Sequence edits in a minibinder against Protein BRASSINOSTEROID INSENSITIVE 1

The target is Protein BRASSINOSTEROID INSENSITIVE 1 from Oleaceae, possibly a single domain of it.

Target sequence: MQQILLNNKNFAGSIPPSLCNNSKLQTLQMDYNFINGNIPQEIGNHSDLESISVKYNLLIGSIPFGIFNMSYLRVLDFSANSLSRMLPENMCDNIQKLTEIYLSLNQLSGQIPSNIYKCRNLEGLSLSYNHFSGSIP

Starting sequence of the 74-residue binder: MKKFSKEQRKELAKLAEQQAEFLSELIDQKKKNGNYEESELEELKETLKYYQNMAQYLEDGDDDDDDFDFFFLQ

Predicted structure:
């Protein structure tokens, strides 16, 4: 089991794409830092990640849709950043093990995906304090 | 380990300030509507303070020469 646990360590800069090449990494935590820039598109290519948390940082841009094809992902927490744009309509089609998703306090927009009920193992969900429109499906 | 310039720290501080403005607007909207729980409002206020403190921290380092508090991810 390989982990990167760097919460509250005064890290800045962007998440390097090379981090996504570590095929043995299962847990990434970089909460409470000054991490900025976009989440690299390459993160979705990592098949073994189970937990990603980068809350209370300065991330911008969209969430790469490939994250929602990471079949071992159980926990995703990007709360309190400046992430924008939409979640994919098919968010829950290929992410069978997801138990927790926290995306509150961002600038996400569009509708909450209607297929969210397909994330059958969800135990924690927060999409609060964003720019979502419409009704919860 | 990388050093961050005054300009990079100001840019980060600006991002923190923008997030604080977003949170301040959310708090104002909640107060205007009057339909909120005390614990919900307190959570937003604590998050607002977090980003205000972050912005202040990033700006204060510029006054005393370059600080080496920041680490670049590898």
């Amino acid at each position: 089991m390989q982990q990167i646990l760097l919460n509250n360590k005064n890290f800045a800069g962007s998440i390097p794409p090379s981090l996504c090449n570590n095929s043995k990494l299962q847990t990434l935590q970089m909460d409470y830092n000054f991490i900025n820039g976009n989440i690299p598109q390459e993160i979705g290519n990592h098949s073994d990640l189970e937990s990603i948390s980068v809350k209370y940082n300065l991330l911008i841009g969209s969430i790469p849709f490939g994250i929602f094809n990471m079949s071992y992902l159980r926990v995703l927490d990007f709360s309190a950043n400046s992430l924008s744009r939409m979640l994919p309509e098919n968010m829950c089609d290929n992410i069978q093990k997801l138990t927790e998703i926290y995306l509150s306090l961002n600038q996400l927009s569009g509708q909450i995906p209607s297929n969210i009920y397909k994330c059958r193992n969800l135990e924690g969900l927060s999409l609060s304090y964003n720019h979502f429109s419409g009704s919860i499906p | 380990m990388k050093k961050f310039s005054k300009e990079q720290r100001k840019e980060l501080a600006k991002l923190a300030e923008q997030q604080a403005e977003f949170l301040s607007e959310l708090i104002d909207q909640k107060k205007k509507n009057g339909n909120y729980e005390e614990s919900e409002l307190e959570e937003l206020k604590e998050t607002l303070k977090y980003y205000q403190n972050m912005a202040q921290y990033l700006e204060d380092g510029d006054d005393d020469d370059d600080d080496f508090d920041f680490f670049f991810l590898q």

All structures and binding outcomes described here are computational estimates, and none has been measured.

The first design carries L15F and L26T and is predicted to associate with the target far less readily than the starting design. In the binder's first helix, L15 originally rests on target L58 and L26 on target Y129. The variant cannot be placed on the target with confidence, so whether the bulkier phenylalanine or the smaller, polar threonine is responsible remains open.

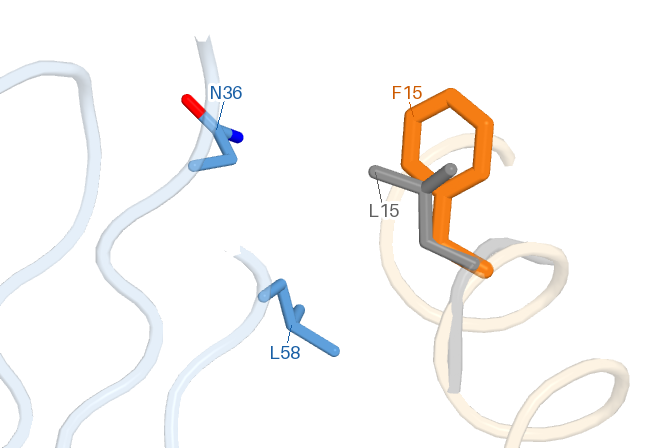
Binder edit L15F near target N36 and L58, with the old side chain in gray, the new one in orange and target residues in blue. Throughout, dashed lines are the polar contacts of just the one model drawn; the text goes by what most predictions agree on, which may be fewer bonds.

The next design, with L44V and Y50V in the second helix, is probably neutral for binding. V44 keeps the leucine's contact with target Y129. V50 still meets target Y56 but no longer reaches target Y32, while binder F22 picks up target Q107. Smaller hydrophobic side chains appear tolerable at both positions, but the starting design remains the best design so far.

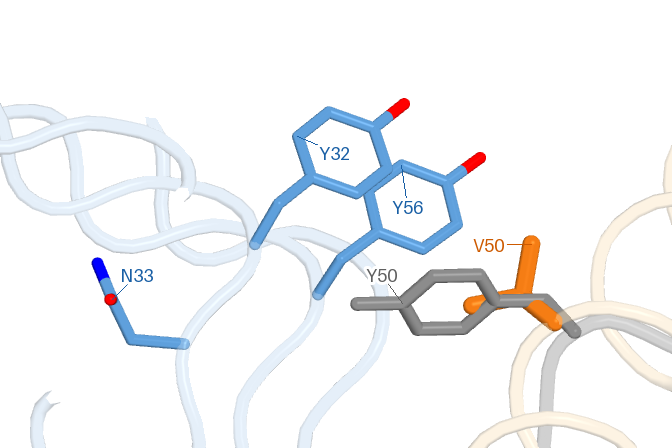
Binder edit Y50V beside target Y32, N33 and Y56.

With L15I and E40F, the modelled interaction is undermined. I15 touches target L58 as the leucine does. In the second helix, F40 still lies against target Y129 but cannot make the glutamate's hydrogen bond to it, and binder L73 loses target F11. The missing hydrogen bond may matter, as may isoleucine's poorer suitability for a helix.

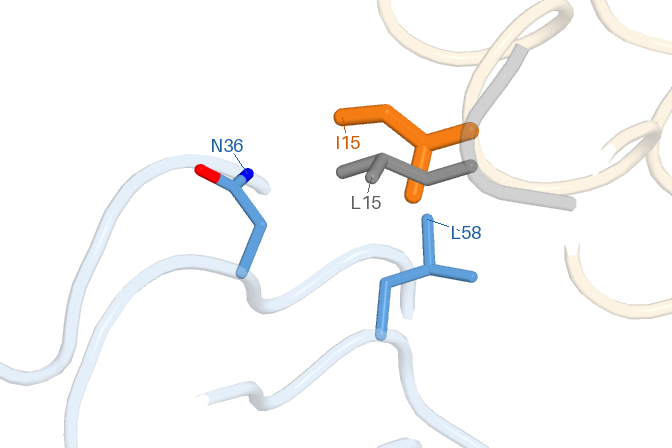
Binder edit L15I beside target N36 and L58.

When Q19H and L44W are introduced, predicted affinity falls sharply. Q19, in the first helix, normally hydrogen-bonds to target S82 and the backbone of target N81, and L44 sits against target Y129. No reliable bound structure emerges. A rigid histidine may miss the glutamine's partners, or tryptophan may be too large for a site that accepts leucine and valine.

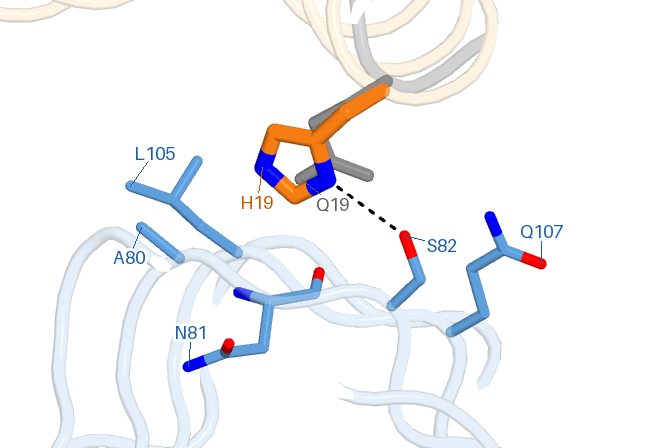
Binder edit Q19H near target A80, N81, S82, L105 and Q107.

The pair Y50F and L73F is predicted to weaken binding. F50 lacks the tyrosine hydroxyl but retains its contacts with target Y32 and Y56. In the binder's C-terminal loop, L73 lies against target F11, P16, M30 and I35, whereas F73 exchanges I35 for target L6. The ring may fit this hydrophobic patch less well, though the contacts offer no clear explanation.

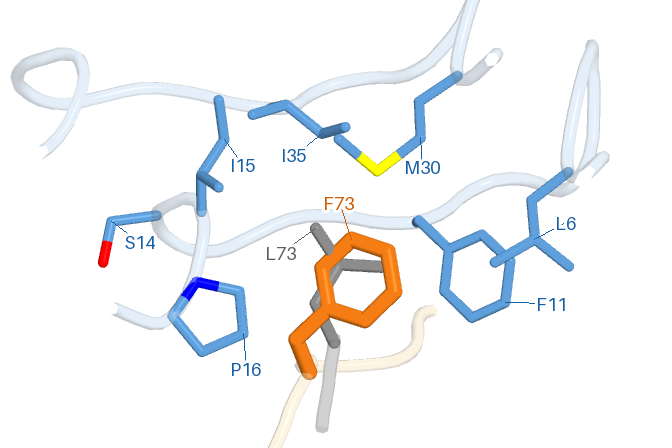
Binder edit L73F among target L6, F11, P16, M30 and I35.

Compared with the starting design, the F22A and Y50N variant is expected to bind far more weakly. The edits remove the aromatic rings that meet target H131 from the first helix and target Y32 and Y56 from the second, and the resulting complex is too uncertain to interpret. Since valine is tolerated at position 50, the likelier causes are the polarity of asparagine or the loss of F22.

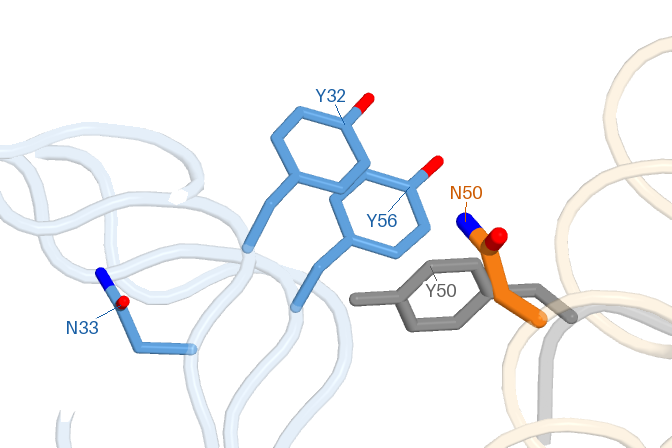
Binder edit Y50N near target Y32, N33 and Y56.

A design bearing Q19N and L73Q is predicted to engage the target less readily. The shorter N19 keeps the hydrogen bond to target S82 but loses the one to the N81 backbone. Polar Q73 leaves the hydrophobic patch and touches target G13 instead. The loop also rearranges: binder F68 replaces F70 on target F34, and binder F71 loses its backbone hydrogen bond to target A12. Either edit could account for the decline.

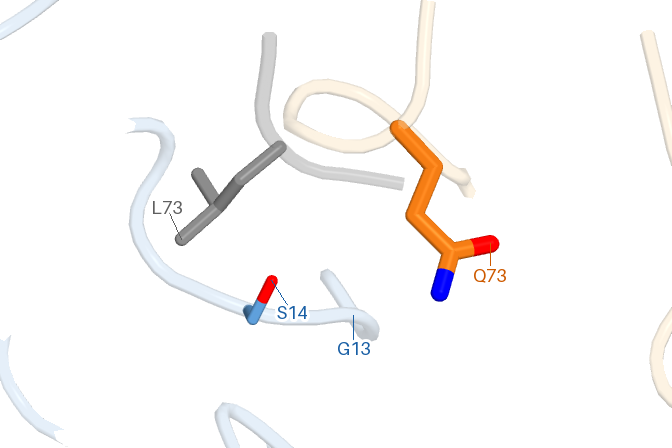
Binder edit L73Q near target G13 and S14, with the old binder superimposed on the new pose.

The combination of L23I and D69Q probably makes a better binder. L23, in the first helix, only grazes target L105, and I23 has no persistent contact. In the loop, D69 only brushes target N10, whereas Q69 lies against target F11 and forms a backbone-to-backbone hydrogen bond with target A12. Binder F68 takes over target F34 from F70, while F72 and L73 lose target G13 and F11, respectively. An uncharged residue may help the loop settle into this arrangement, although the edits are not tested separately. Both are carried forward.

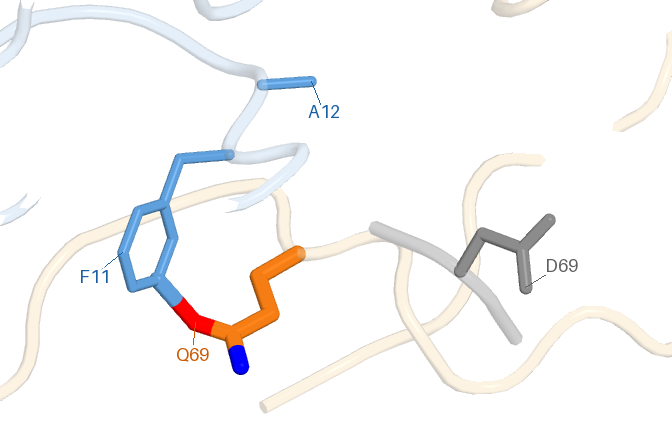
Binder edit D69Q beside target F11 and A12, with the old binder superimposed on the new pose.

With Y51F and F68V added, the computed interaction is reinforced. In the second helix, F51 keeps the tyrosine's packing against target Y56, L58 and A80 but gives up hydrogen bonds to the backbone of target N57 and A80, which suggests that the ring matters more than the hydroxyl. V68 maintains the loop's contact with target F34. Nearby, the backbone of binder D67 gains a hydrogen bond to target N10, and binder F71 reaches target I35. This becomes the best design so far.

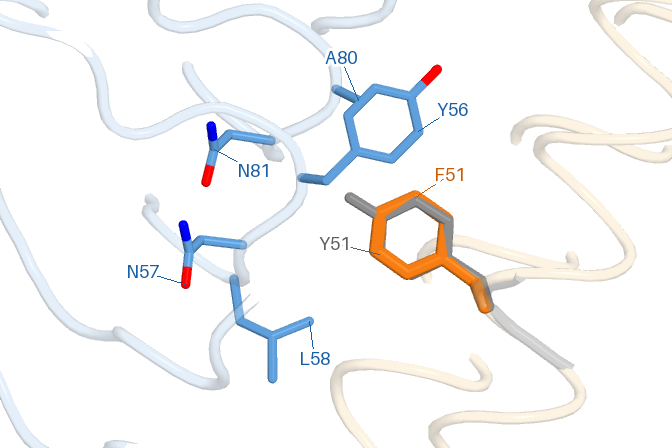
Binder edit Y51F among target Y56, N57, L58, A80 and N81.

On introducing F4Y and V68L, predicted affinity holds steady. Y4, in the N-terminal loop, stays on target A12 and adds a hydrogen bond to the backbone of target G13. L68 reaches target A12 as well as F34. Losses elsewhere, including the hydrogen bond from binder Q19 to target S82, may offset these gains. Neither edit is kept.

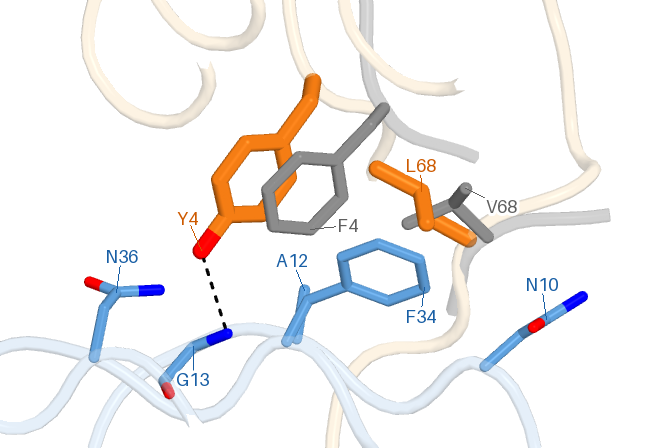
Binder edits F4Y and V68L near target N10, A12, G13, F34 and N36.

Together, K30Q and Y50K are computed to weaken binding. K30, in the first helix, lies against target Y129, which Q30 scarcely reaches. K50 still contacts target Y32 and Y56 but brings a charge to this aromatic surface. Either change could outweigh the new contacts of binder Y57 with target N10 and binder L73 with target P16.

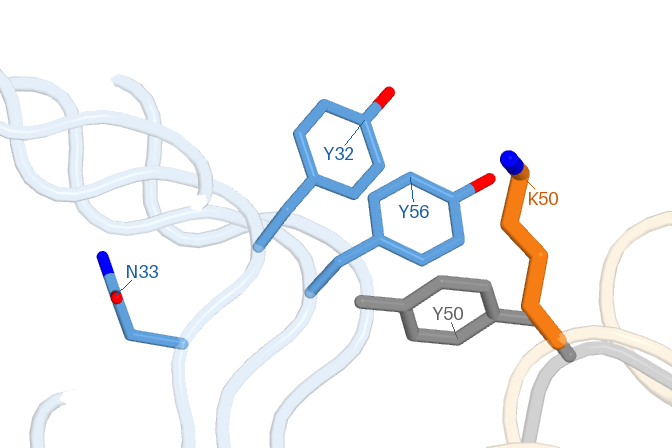
Binder edit Y50K beside target Y32, N33 and Y56.

Against the best design so far, the Q19T and M54L variant is predicted to bind much more weakly. Like asparagine, T19 hydrogen-bonds to target S82 but not to the N81 backbone, suggesting that glutamine's length is needed to reach both. L54, in the second helix, preserves the methionine's contacts with target F34 and L58, though its branched shape may fit differently. Binder Y57 also loses a hydrogen bond to target N10.

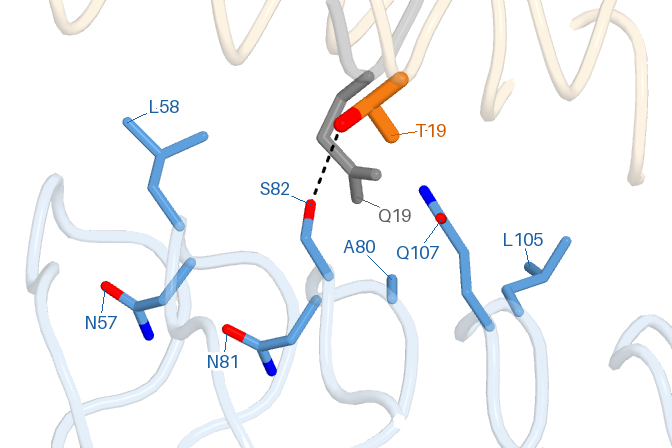
Binder edit Q19T near target A80, N81, S82 and Q107.

The design with L12P and D67P is expected to associate less readily. L12, in the first helix, rests on target N36 and L58, and P12 hardly touches either. In the loop, P67 meets target F34, but the backbone hydrogen bond to target N10 disappears, as does that between binder F71 and target A12. Proline has no backbone NH to donate and restricts the chain, so it may disturb both the helix and the loop.

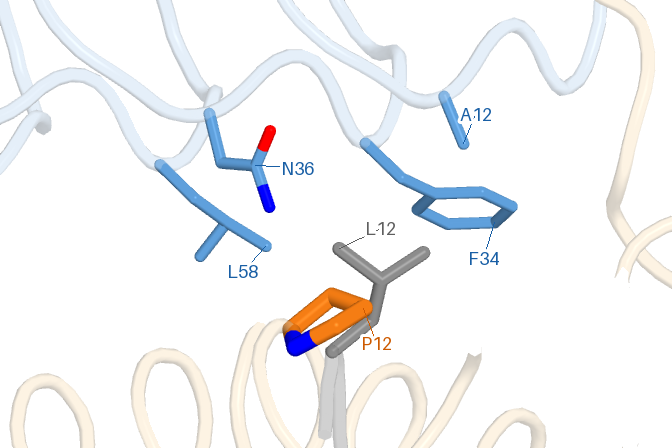
Binder edit L12P near target A12, F34, N36 and L58.

The F51M and L58R design is probably a far worse binder. Both edits lie in the second helix, where F51 packs against target Y56, L58 and A80, and binder L58 against target F34. The prediction yields no trustworthy binding mode. Losing the ring or placing a charge against a phenylalanine could each disrupt this largely hydrophobic region.

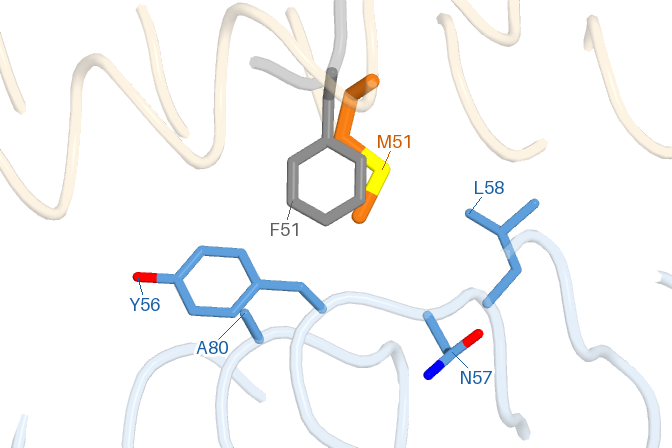
Binder edit F51M near target Y56, N57, L58 and A80.

With F4L and L26A, the modelled interaction is essentially undisturbed in strength. L4 touches target A12 as the phenylalanine does. L26 only skims target L105 and Y129 in the best design so far, so its replacement by an alanine with no lasting contact appears to cost little. Binder Q69 loses target F11, and binder F71 loses target I35. The edits are not retained.

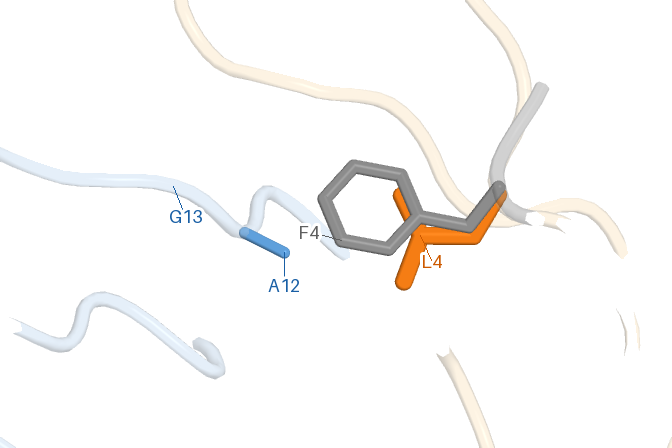
Binder edit F4L beside target A12 and G13.

When F4L is paired with L12Y, predicted affinity rises. L4 again stays on target A12. Where L12 meets target N36 and L58, Y12 packs against target A12, F34 and N36 and hydrogen-bonds to N36 and the backbone of target G13. Binder F70 also gains target G13, while D67 loses its backbone hydrogen bond to target N10. Because F4L brings no gain alongside L26A, the tyrosine is the likelier source of the improvement, its ring and hydroxyl suiting a surface that is partly hydrophobic and partly polar. Both edits are kept.

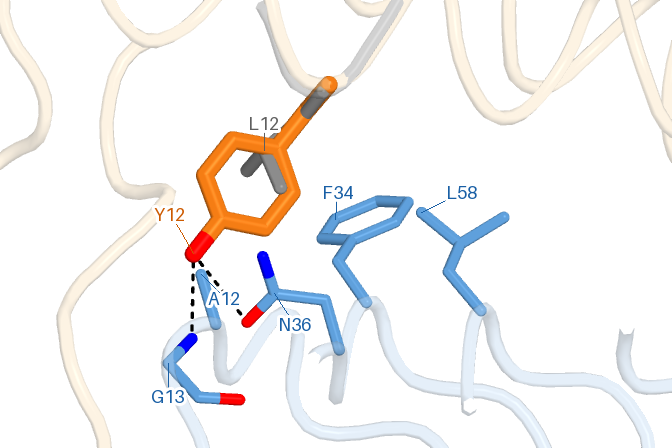
Binder edit L12Y among target A12, G13, F34, N36 and L58.

This design is the best overall. It carries F4L, L12Y, L23I, Y51F, F68V and D69Q, has a confidently modelled interface, and is predicted to bind far better than the starting design.

Final sequence: MKKLSKEQRKEYAKLAEQQAEFISELIDQKKKNGNYEESELEELKETLKYFQNMAQYLEDGDDDDDDVQFFFLQ

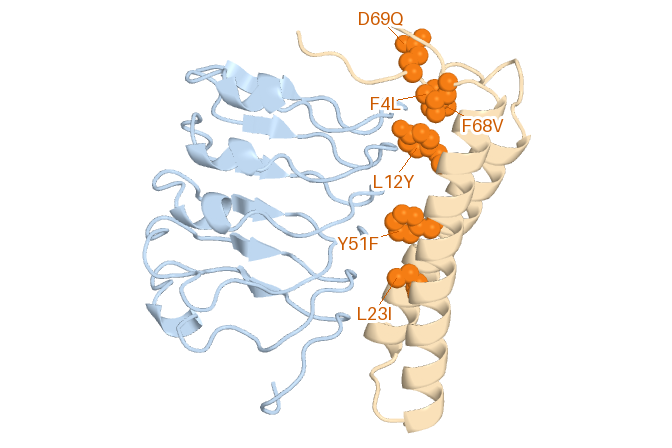
The final complex, with the target in pale blue, the binder in pale orange and side chains that differ from the start as orange spheres.

Overall, the predictions favor hydrophobic coverage of the target's loops, supported by well-placed hydrogen bonds, although paired edits leave individual contributions uncertain. Binder L15, F51, M54, Y57 and L58 cover the surface formed by target F34, Y56, L58 and A80. Tyrosine is favored at binder position 12, beside target G13 and N36, and glutamine at 19, where it spans target N81 and S82. Binder F22 meets target N106, Q107 and H131, while K30 and L44 lie against target Y129. In the C-terminal loop, the predictions favor an uncharged Q69 whose backbone pairs with target N10 and A12, an aliphatic residue at 68 against target F34, and F71 on target L6, F11 and M30.

Smaller nonpolar side chains appear acceptable at binder positions 4, 26, 44 and 50. The predictions disfavor designs with a shorter side chain or histidine at 19, a polar or charged residue at 50 or 58, proline at 12 or 67, a bulky ring at 15 or 44, or the loss of the ring at 22 or 51.